The target is the Group 1 family glycosyl transferase from Streptococcus pneumoniae.

Target sequence: MESIIKNKKIIAINNGINVSNSDLDVVGVQDFKKEFCIPNNKKIICYIGRLDPEKRPDRFLEFAEKLFLVREDVIFIMAGNGSMWAALKEKICYLKCRDNFRLLGEIYPATIVYQISDLLYIPSDTEGIPMCVLESMSQGTPVLASNVGGLSEIIEHRVDGFLFEKEDVEGVCACANFLLNDSEYLKYIGENSKSKIRKHFSVQKMFVETMRVYDELLEKSGHG

Starting minibinder sequence: MSVEERLKAYEEFLEQLLPKYIEADEKVKNNPTRKNKARLNRVALMIVYALIIIEKLEERIAQ

Modelled complex:
Amino acid sequence: MESIIKNKKIIAINNGINVSNSDLDVVGVQDFKKEFCIPNNKKIICYIGRLDPEKRPDRFLEFAEKLFLVREDVIFIMAGNGSMWAALKEKICYLKCRDNFRLLGEIYPATIVYQISDLLYIPSDTEGIPMCVLESMSQGTPVLASNVGGLSEIIEHRVDGFLFEKEDVEGVCACANFLLNDSEYLKYIGENSKSKIRKHFSVQKMFVETMRVYDELLEKSGHG
Amino acid sequence: MSVEERLKAYEEFLEQLLPKYIEADEKVKNNPTRKNKARLNRVALMIVYALIIIEKLEERIAQ
């Protein structure tokens, strides 16, 4: 394909599909935090995804326990559902960090979870299309992720997110602790990830609108 | 799978996504519910993913 996409460069009308959710406001965030008992004065690290074995939500629990050994100012949020729900809920009760955990169930759309979170951690053994990673990046919430599937092609390590060998929970903890202690660097990474996604949204919108204009012109210029 | 084979697979995936995007966009234009907007955004992000991968693979081929 060198490629219908590559050869169709047209000045686009940016119609402003904004992946940063504009329907979230201060009142909506406070209501959500009240509903799920999320304190306002804590850092927030989230997991968003299915609670199934290949996504390794159990590794998120291991991460939280290890991080809790060095800091107690973090709320750990898990948004999703899956076959491991009951087992995870029970296991959390035995963790030292149990009072800092919030198991939210399925949240759709999950936009508010990304927006209130300082970090997303995706500890998967495998990934297909990493929608949660793409959504987090689009919201400017930095991602710590297992380097599986195509994630190394989406995230440039230490530029717009962070990649780890999937077993390297210690490395993830050290990185999370460092990032939570440097709010300017954390914000910089989030802005880089947001910019990457917004750039490609603009290209996608230009391409789709160009294809529609071509289809309309070809219809009008056709003579029987 | 070679870089070229992966590139072709993602180009085909992108081609499959474009009509799905157009359909979802028309649904939002006709009925702009929160559900329809979320579905459109999801397809748009899938296209963004494919575009990023294609760009990376094309860079490898050009080397």

All structures and effects on binding described here are computed, not measured.

## Candidate 1

In the binder's second helix, Arg34 grazes the target's Pro109 and Asn41 grazes its Phe201. What happens with Arg34Ile and Asn41His?

The predicted effect is positive, and this candidate becomes the parent, the design on which further substitutions are made. Ile34 and His41 only brush target Tyr108 and Glu135, respectively. Elsewhere, binder Pro19 and Ile22 gain contact with target Met211, and binder Val48 with target Ile197, so the benefit may lie in how the whole binder settles.

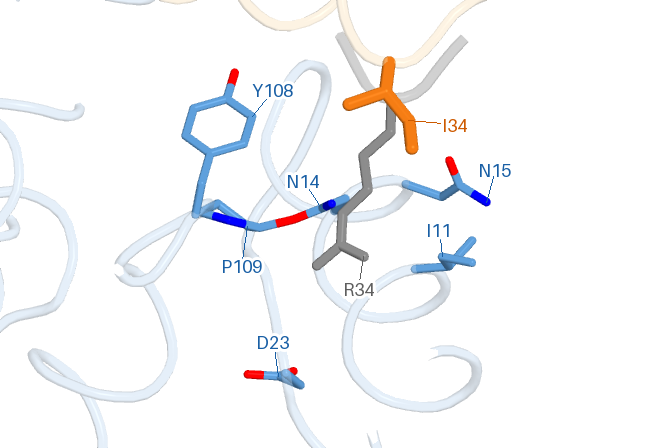
Arg34Ile, with the old side chain gray, the new one orange, and target residues including Tyr108 and Pro109 blue. Dashes in these pictures mark polar contacts in a single prediction; the text follows the consensus of the predictions, so the two can differ.

## Candidate 2

Second-helix residues Ala38 and Arg42 rest on target Tyr108 and Met131, while His41 just reaches target Glu135. How do Ala38His, His41Tyr and Arg42Trp fare?

The modelled interface deteriorates, so the parent stays. His38 hydrogen-bonds to target Tyr108 and Glu135, Tyr41 to target Ser138, and Trp42 keeps the Met131 contact. However, binder Pro19 and Ile22 leave target Met211. The added rings may win local contacts at the first helix's expense.

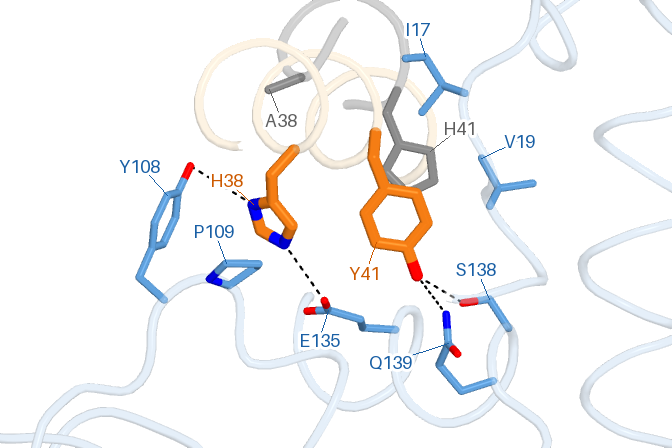
His41Tyr and Ala38His with target Tyr108, Pro109, Glu135 and Ser138.

## Candidate 3

Toward opposite ends of the binder's second helix, Ile34 skims target Tyr108 and Ile53 lies against target Glu153 and Ile154. What follows from Ile34His and Ile53Tyr?

Predicted affinity decreases sharply, and both are discarded. His34 meets target Pro109, and Tyr53 adds a hydrogen bond to the backbone of target Gly150. Binder Arg6 loses its salt bridge to Glu153, perhaps disturbed by the bulky tyrosine, and binder Pro19 and Ile22 again part from target Met211.

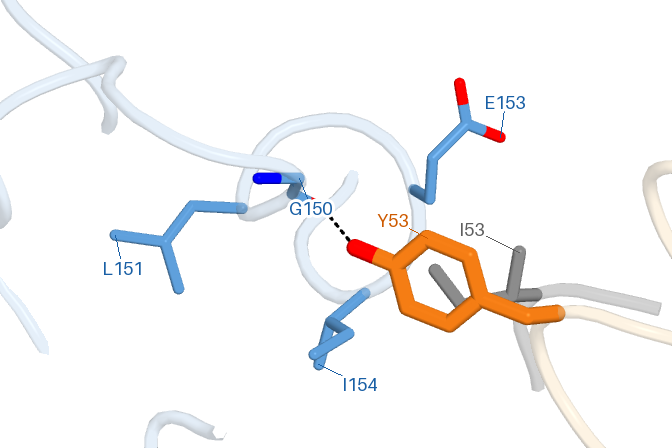
Ile53Tyr with target Gly150, Glu153 and Ile154.

## Candidate 4

Along the second helix, Ile47 contacts target Gln204, Tyr49 nestles among target Ile129, Pro130, Leu134 and Ile154, and Glu55 pairs with target Lys199 and His200. What do Ile47Pro, Tyr49Ile and Glu55Lys do?

This candidate is far inferior by the score and is dropped. The binder cannot be placed reliably, so only general chemistry offers reasons: proline disrupts helices, isoleucine lacks tyrosine's reach, and lysine could repel Lys199.

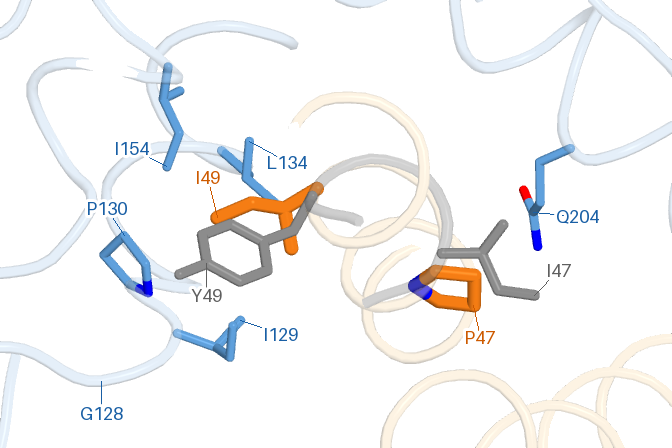
Tyr49Ile and Ile47Pro with target Ile129, Pro130, Leu134, Ile154 and Gln204.

## Candidate 5

Binder His41 lightly touches target Glu135, and Ile52, farther along the same helix, sits against target Ile154 and His200. How do His41Phe and Ile52Val compare with the parent?

The pair is predicted to diminish binding and is not kept. Phe41 finds target Phe201 and Val52 retains isoleucine's partners, but the binder shifts. Its Arg42 gains a salt bridge to Glu135, while its first helix loses contacts with target Phe207 and Met211, plausibly the costlier change.

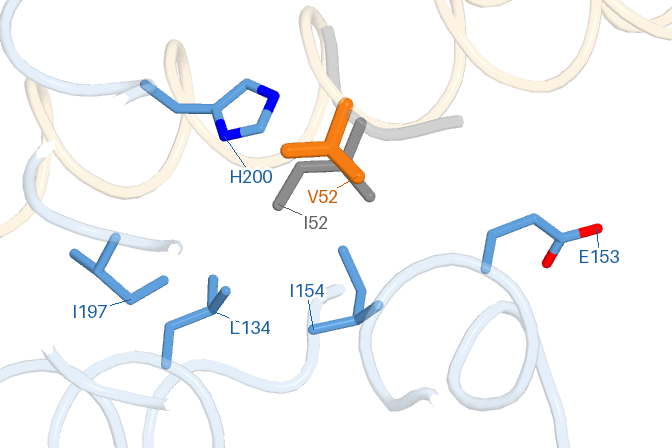
Ile52Val with target Ile154, Ile197 and His200.

## Candidate 6

In the first helix, Ile22 leans on target Met211 and Arg212, and Asp25 forms a salt bridge with that arginine. In the second, Ala38 meets target Tyr108. What comes of Ile22Phe, Asp25Glu and Ala38Asp?

Predicted affinity increases, making this the new parent. Phe22 covers the same residues with a broader surface, Glu25 preserves the salt bridge despite nearing target Glu209, and Asp38 adds a hydrogen bond to Tyr108. Binder His41 also settles against target Glu135. The ring and the hydrogen bond may both help, but their shares cannot be separated.

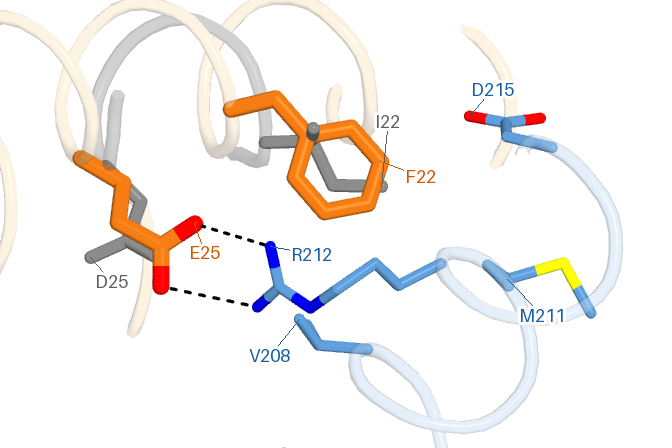
Ile22Phe and Asp25Glu with target Val208, Met211 and Arg212.

## Candidate 7

Second-helix Arg42 and Leu45 both contact target Met131, and the leucine also meets target Leu134, Glu135 and Phe201. What is the effect of Arg42Glu with Leu45Pro?

The predicted effect is strongly negative, and the parent stands. No dependable bound arrangement emerges. Proline probably distorts the helix while removing a central hydrophobic side chain, and Glu42 may be repelled by Glu135.

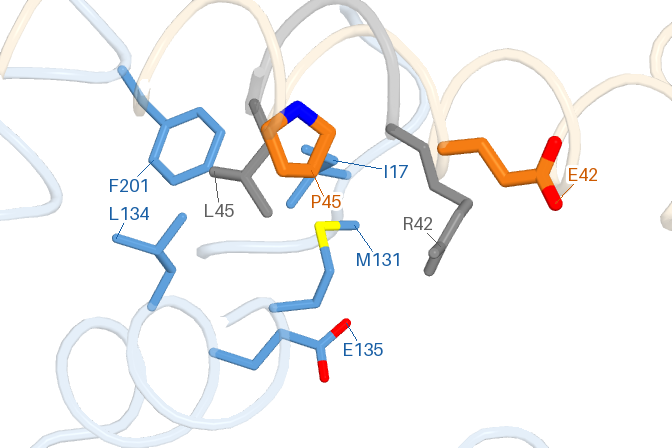
Leu45Pro and Arg42Glu with target Met131, Leu134, Glu135 and Phe201.

## Candidate 8

First-helix Phe22 lies over target Met211 and Arg212, and second-helix Ile52 over target Ile154 and His200. Where do Phe22Tyr and Ile52Ser lead?

The result is inferior by the score and is set aside. Although Tyr22 hydrogen-bonds to the target backbone around Val208 and Arg212, Ser52 hardly reaches its neighbours, and binder Glu55 loses its hydrogen bond to His200. A small polar residue probably leaves the space beside Ile154 underfilled.

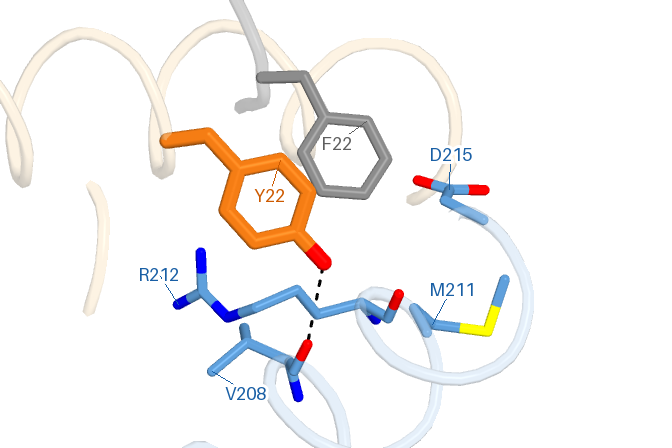
Phe22Tyr with target Val208, Met211 and Arg212.

## Candidate 9

Phe13, in the binder's first helix, touches target Ile129. Ile47, in its second, touches target Gln204 and Phe207. How do Phe13Leu and Ile47Met turn out?

The modelled interface improves, and both pass into the parent. Leu13 has no lasting target contact, whereas Met47 keeps both partners and extends to target Val208. Binder Ala44 and Ile53 also pick up target Phe201 and Ile154, respectively. Methionine's flexible reach is a likely contributor, though it is not tested alone.

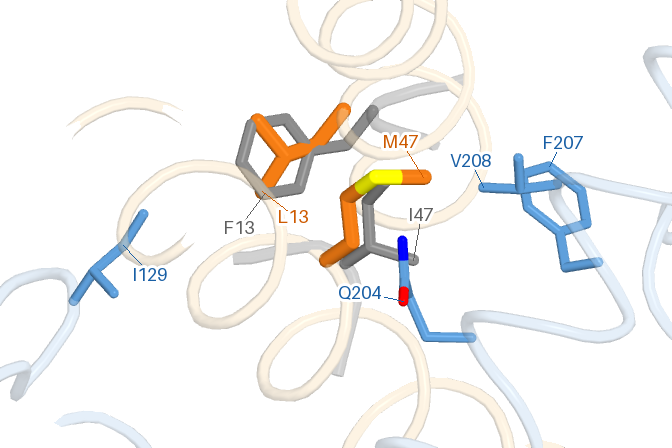
Ile47Met and Phe13Leu with target Ile129, Gln204, Phe207 and Val208.

## Candidate 10

First-helix Glu11 has no regular target partner, while second-helix Leu45 sits among target Met131, Leu134, Glu135 and Phe201. What should be expected of Glu11Thr and Leu45Met?

Predicted affinity is essentially unchanged, so the parent is retained. Met45 keeps leucine's contacts and adds target Ile197. The site seems to accept either of these similarly sized hydrophobic residues, and an extra contact need not bring a gain.

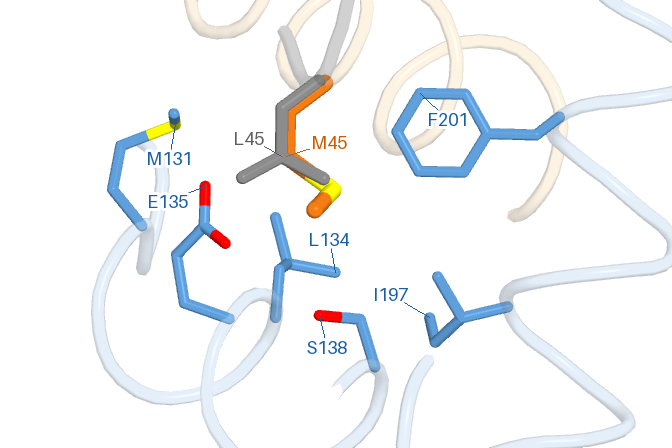
Leu45Met with target Met131, Leu134, Glu135, Ile197 and Phe201.

## Candidate 11

First-helix Leu14 meets target Phe207. On the second helix, Tyr49 contacts target Ile129, Pro130, Leu134 and Ile154, and Ile52 contacts target Ile154 and His200. What do Leu14Asn, Tyr49His and Ile52Gln bring?

They are predicted to diminish binding greatly, and none is kept. Asn14 and His49 retain the old neighbours, but Gln52 and binder Ile53 both lose Ile154. Polar groups probably pay a price for shedding water against these largely hydrophobic surfaces, even where contact persists.

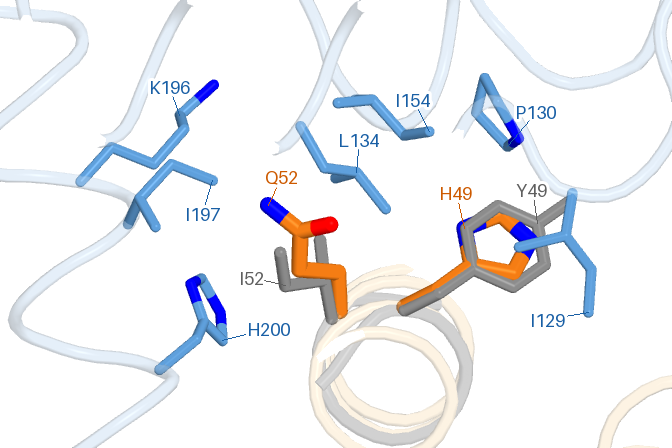
Tyr49His and Ile52Gln with target Ile129, Pro130, Leu134, Ile154 and His200.

## Candidate 12

First-helix Glu15 makes no sustained target contact. Second-helix Glu55 forms a salt bridge with target Lys199 and a hydrogen bond with target His200. How does the design respond to Glu15Met and Glu55Asp?

The candidate is about level by the score, and the parent continues. Met15 reaches target Phe207, while the shorter Asp55 only grazes Lys199 and His200. A gain may offset a loss, or neither may matter much.

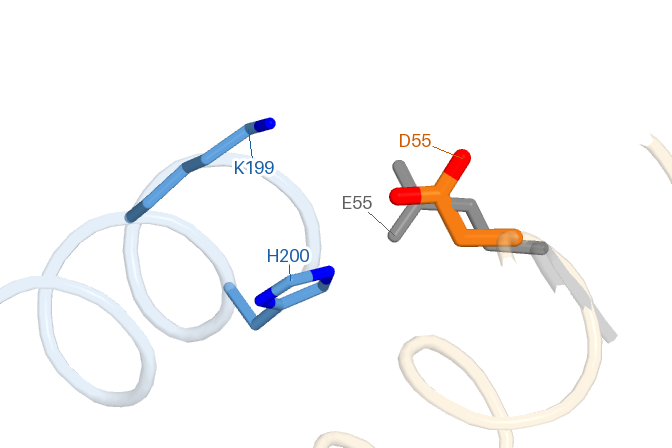
Glu55Asp with target Lys199 and His200.

## Candidate 13

First-helix Leu18 spans target Phe207, Val208 and Met211, and second-helix Leu45 contacts target Met131, Leu134, Glu135 and Phe201. What results from Leu18Ala and Leu45Phe?

Predicted affinity decreases, and the pair is rejected. Ala18 retains only Met211. Phe45 adds target Ser138, but binder His41 no longer presses on Glu135, nor binder Met46 on Met131. A gap at position 18, crowding at 45, or both could be responsible.

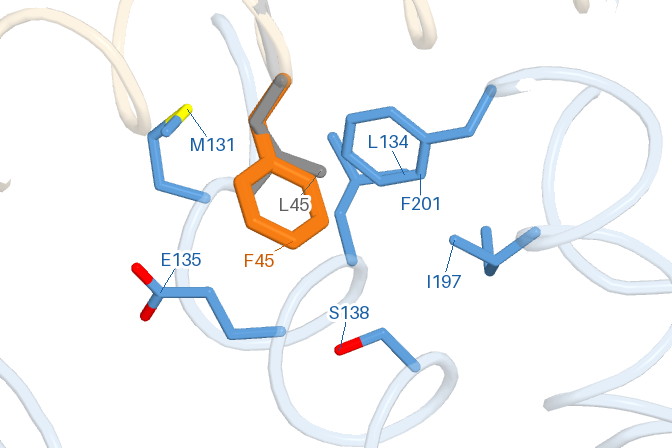
Leu45Phe with target Met131, Glu135, Ser138 and Phe201.

## Candidate 14

In the binder's second helix, Arg39 lacks a steady partner, His41 hydrogen-bonds to target Glu135, and Met46 covers target Ile129 and Met131. What happens with Arg39Tyr, His41Asn and Met46Gln?

The modelled interface deteriorates severely, leaving the parent in place. Neither Tyr39 nor Asn41 engages the target consistently, and Gln46 loses Ile129. The binder shifts, and its Arg42 pairs with Glu135. His41 and Met46 may therefore help hold this helix in position.

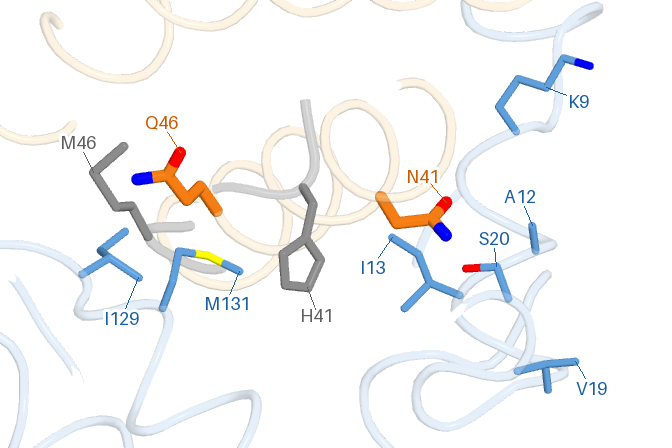
His41Asn and Met46Gln with target residues including Ile129 and Met131.

## Candidate 15

Target Glu153 forms a salt bridge with the binder's first-helix Arg6 and touches its second-helix Lys56. How do Arg6Lys and Lys56His fare?

The predicted effect is roughly neutral, and neither is adopted. Lys6 maintains the salt bridge and His56 still rests against Glu153, which suggests that both can do the same jobs as the residues they replace.

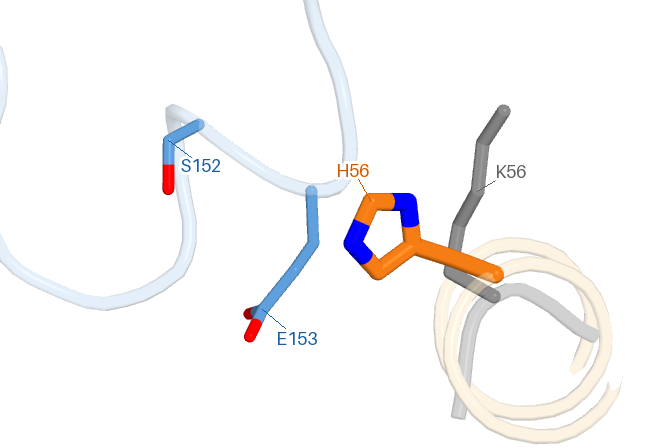
Lys56His with target Ser152 and Glu153.

## Candidate 16

Second-helix Asp38 hydrogen-bonds to target Tyr108, and Met47 lies along target Gln204, Phe207 and Val208. What comes of restoring the starting residues through Asp38Ala and Met47Ile?

The predicted effect is negative, so Asp38 and Met47 remain. Ala38 touches Tyr108 without the hydrogen bond, Ile47 falls short of Val208, and binder Glu55 loses its salt bridge to target Lys199. At least one of the earlier substitutions appears useful, though this pairing cannot say which.

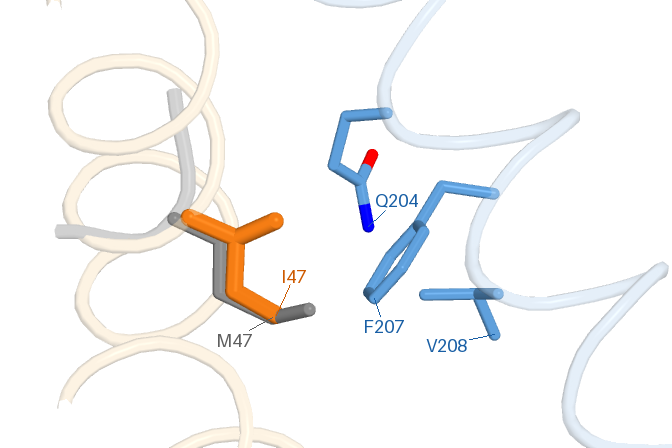
Met47Ile with target Gln204, Phe207 and Val208.

## Candidate 17

First-helix Leu14 rests on target Phe207. Second-helix Val48 fits against target His200, Phe201 and Gln204, and Tyr49 against target Ile129, Pro130, Leu134 and Ile154. Where do Leu14Phe, Val48Tyr and Tyr49Met lead?

Predicted affinity decreases steeply, and the candidate is abandoned. Its position on the target is too uncertain for contacts to be read. Tyrosine may be too large for valine's space, and methionine may replace the ring at position 49 poorly.

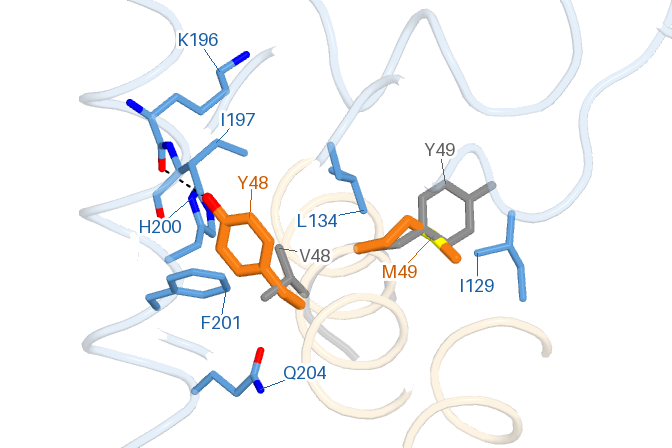
Tyr49Met and Val48Tyr with target Ile129, Leu134, His200, Phe201 and Gln204.

## Candidate 18

Binder Met47 contacts target Gln204, Phe207 and Val208, while Glu58, later in the second helix, has no stable target contact. What do Met47Arg and Glu58Pro do?

By the score, the parent is far superior, and it stays. Arg47 keeps only Gln204, and binder Leu14, Val48 and Ile53 lose target Phe207, Gln204 and Ile154, respectively. A charge probably suits the hydrophobic patch poorly, and proline may disturb the helix even without facing the target.

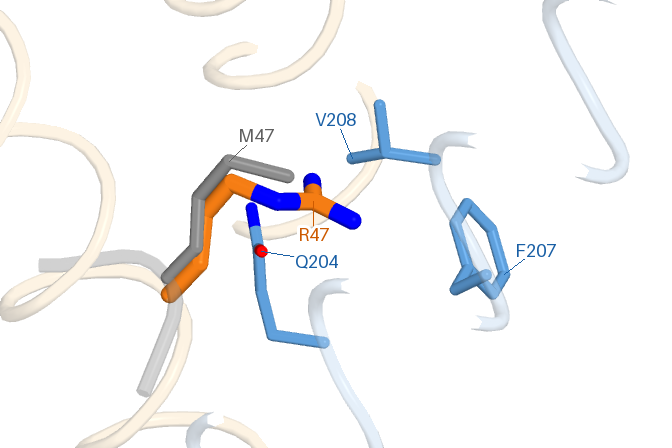
Met47Arg with target Gln204, Phe207 and Val208.

## What the predictions favor

Candidate 9 is the best design overall, and its interface is modelled with confidence. Together, Phe13Leu, Ile22Phe, Asp25Glu, Arg34Ile, Ala38Asp, Asn41His and Ile47Met are predicted to boost binding greatly over the start.

Final sequence: MSVEERLKAYEELLEQLLPKYFEAEEKVKNNPTIKNKDRLHRVALMMVYALIIIEKLEERIAQ

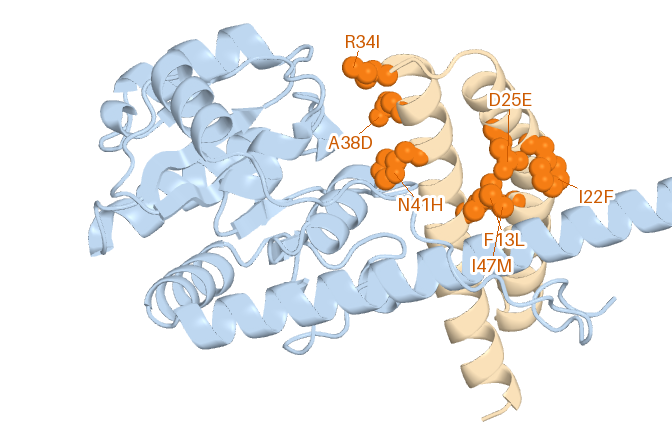
The final complex, with the target pale blue, the binder pale orange, and side chains that differ from the start as orange spheres.

Because substitutions come in groups, preferences at single positions are inferences. The predictions favor a hydrophobic face on the binder's second helix: leucine or methionine at 45 against target Met131, Leu134 and Phe201; methionine at 46 over target Ile129 and at 47 toward target Phe207 and Val208; compact valine at 48; and Tyr49 and Ile52 around target Ile154. On the first helix, they favor Leu14, Leu18 and Phe22 covering the target's stretch from Phe207 to Arg212.

Around that core, they favor complementary polar groups: a positive residue at binder position 6 for target Glu153, acids at 25 and 38 for target Arg212 and Tyr108, and histidine at 41 for target Glu135. They disfavor proline within the second helix, polar or undersized replacements in the core, and bulky rings that gain local contacts while displacing others.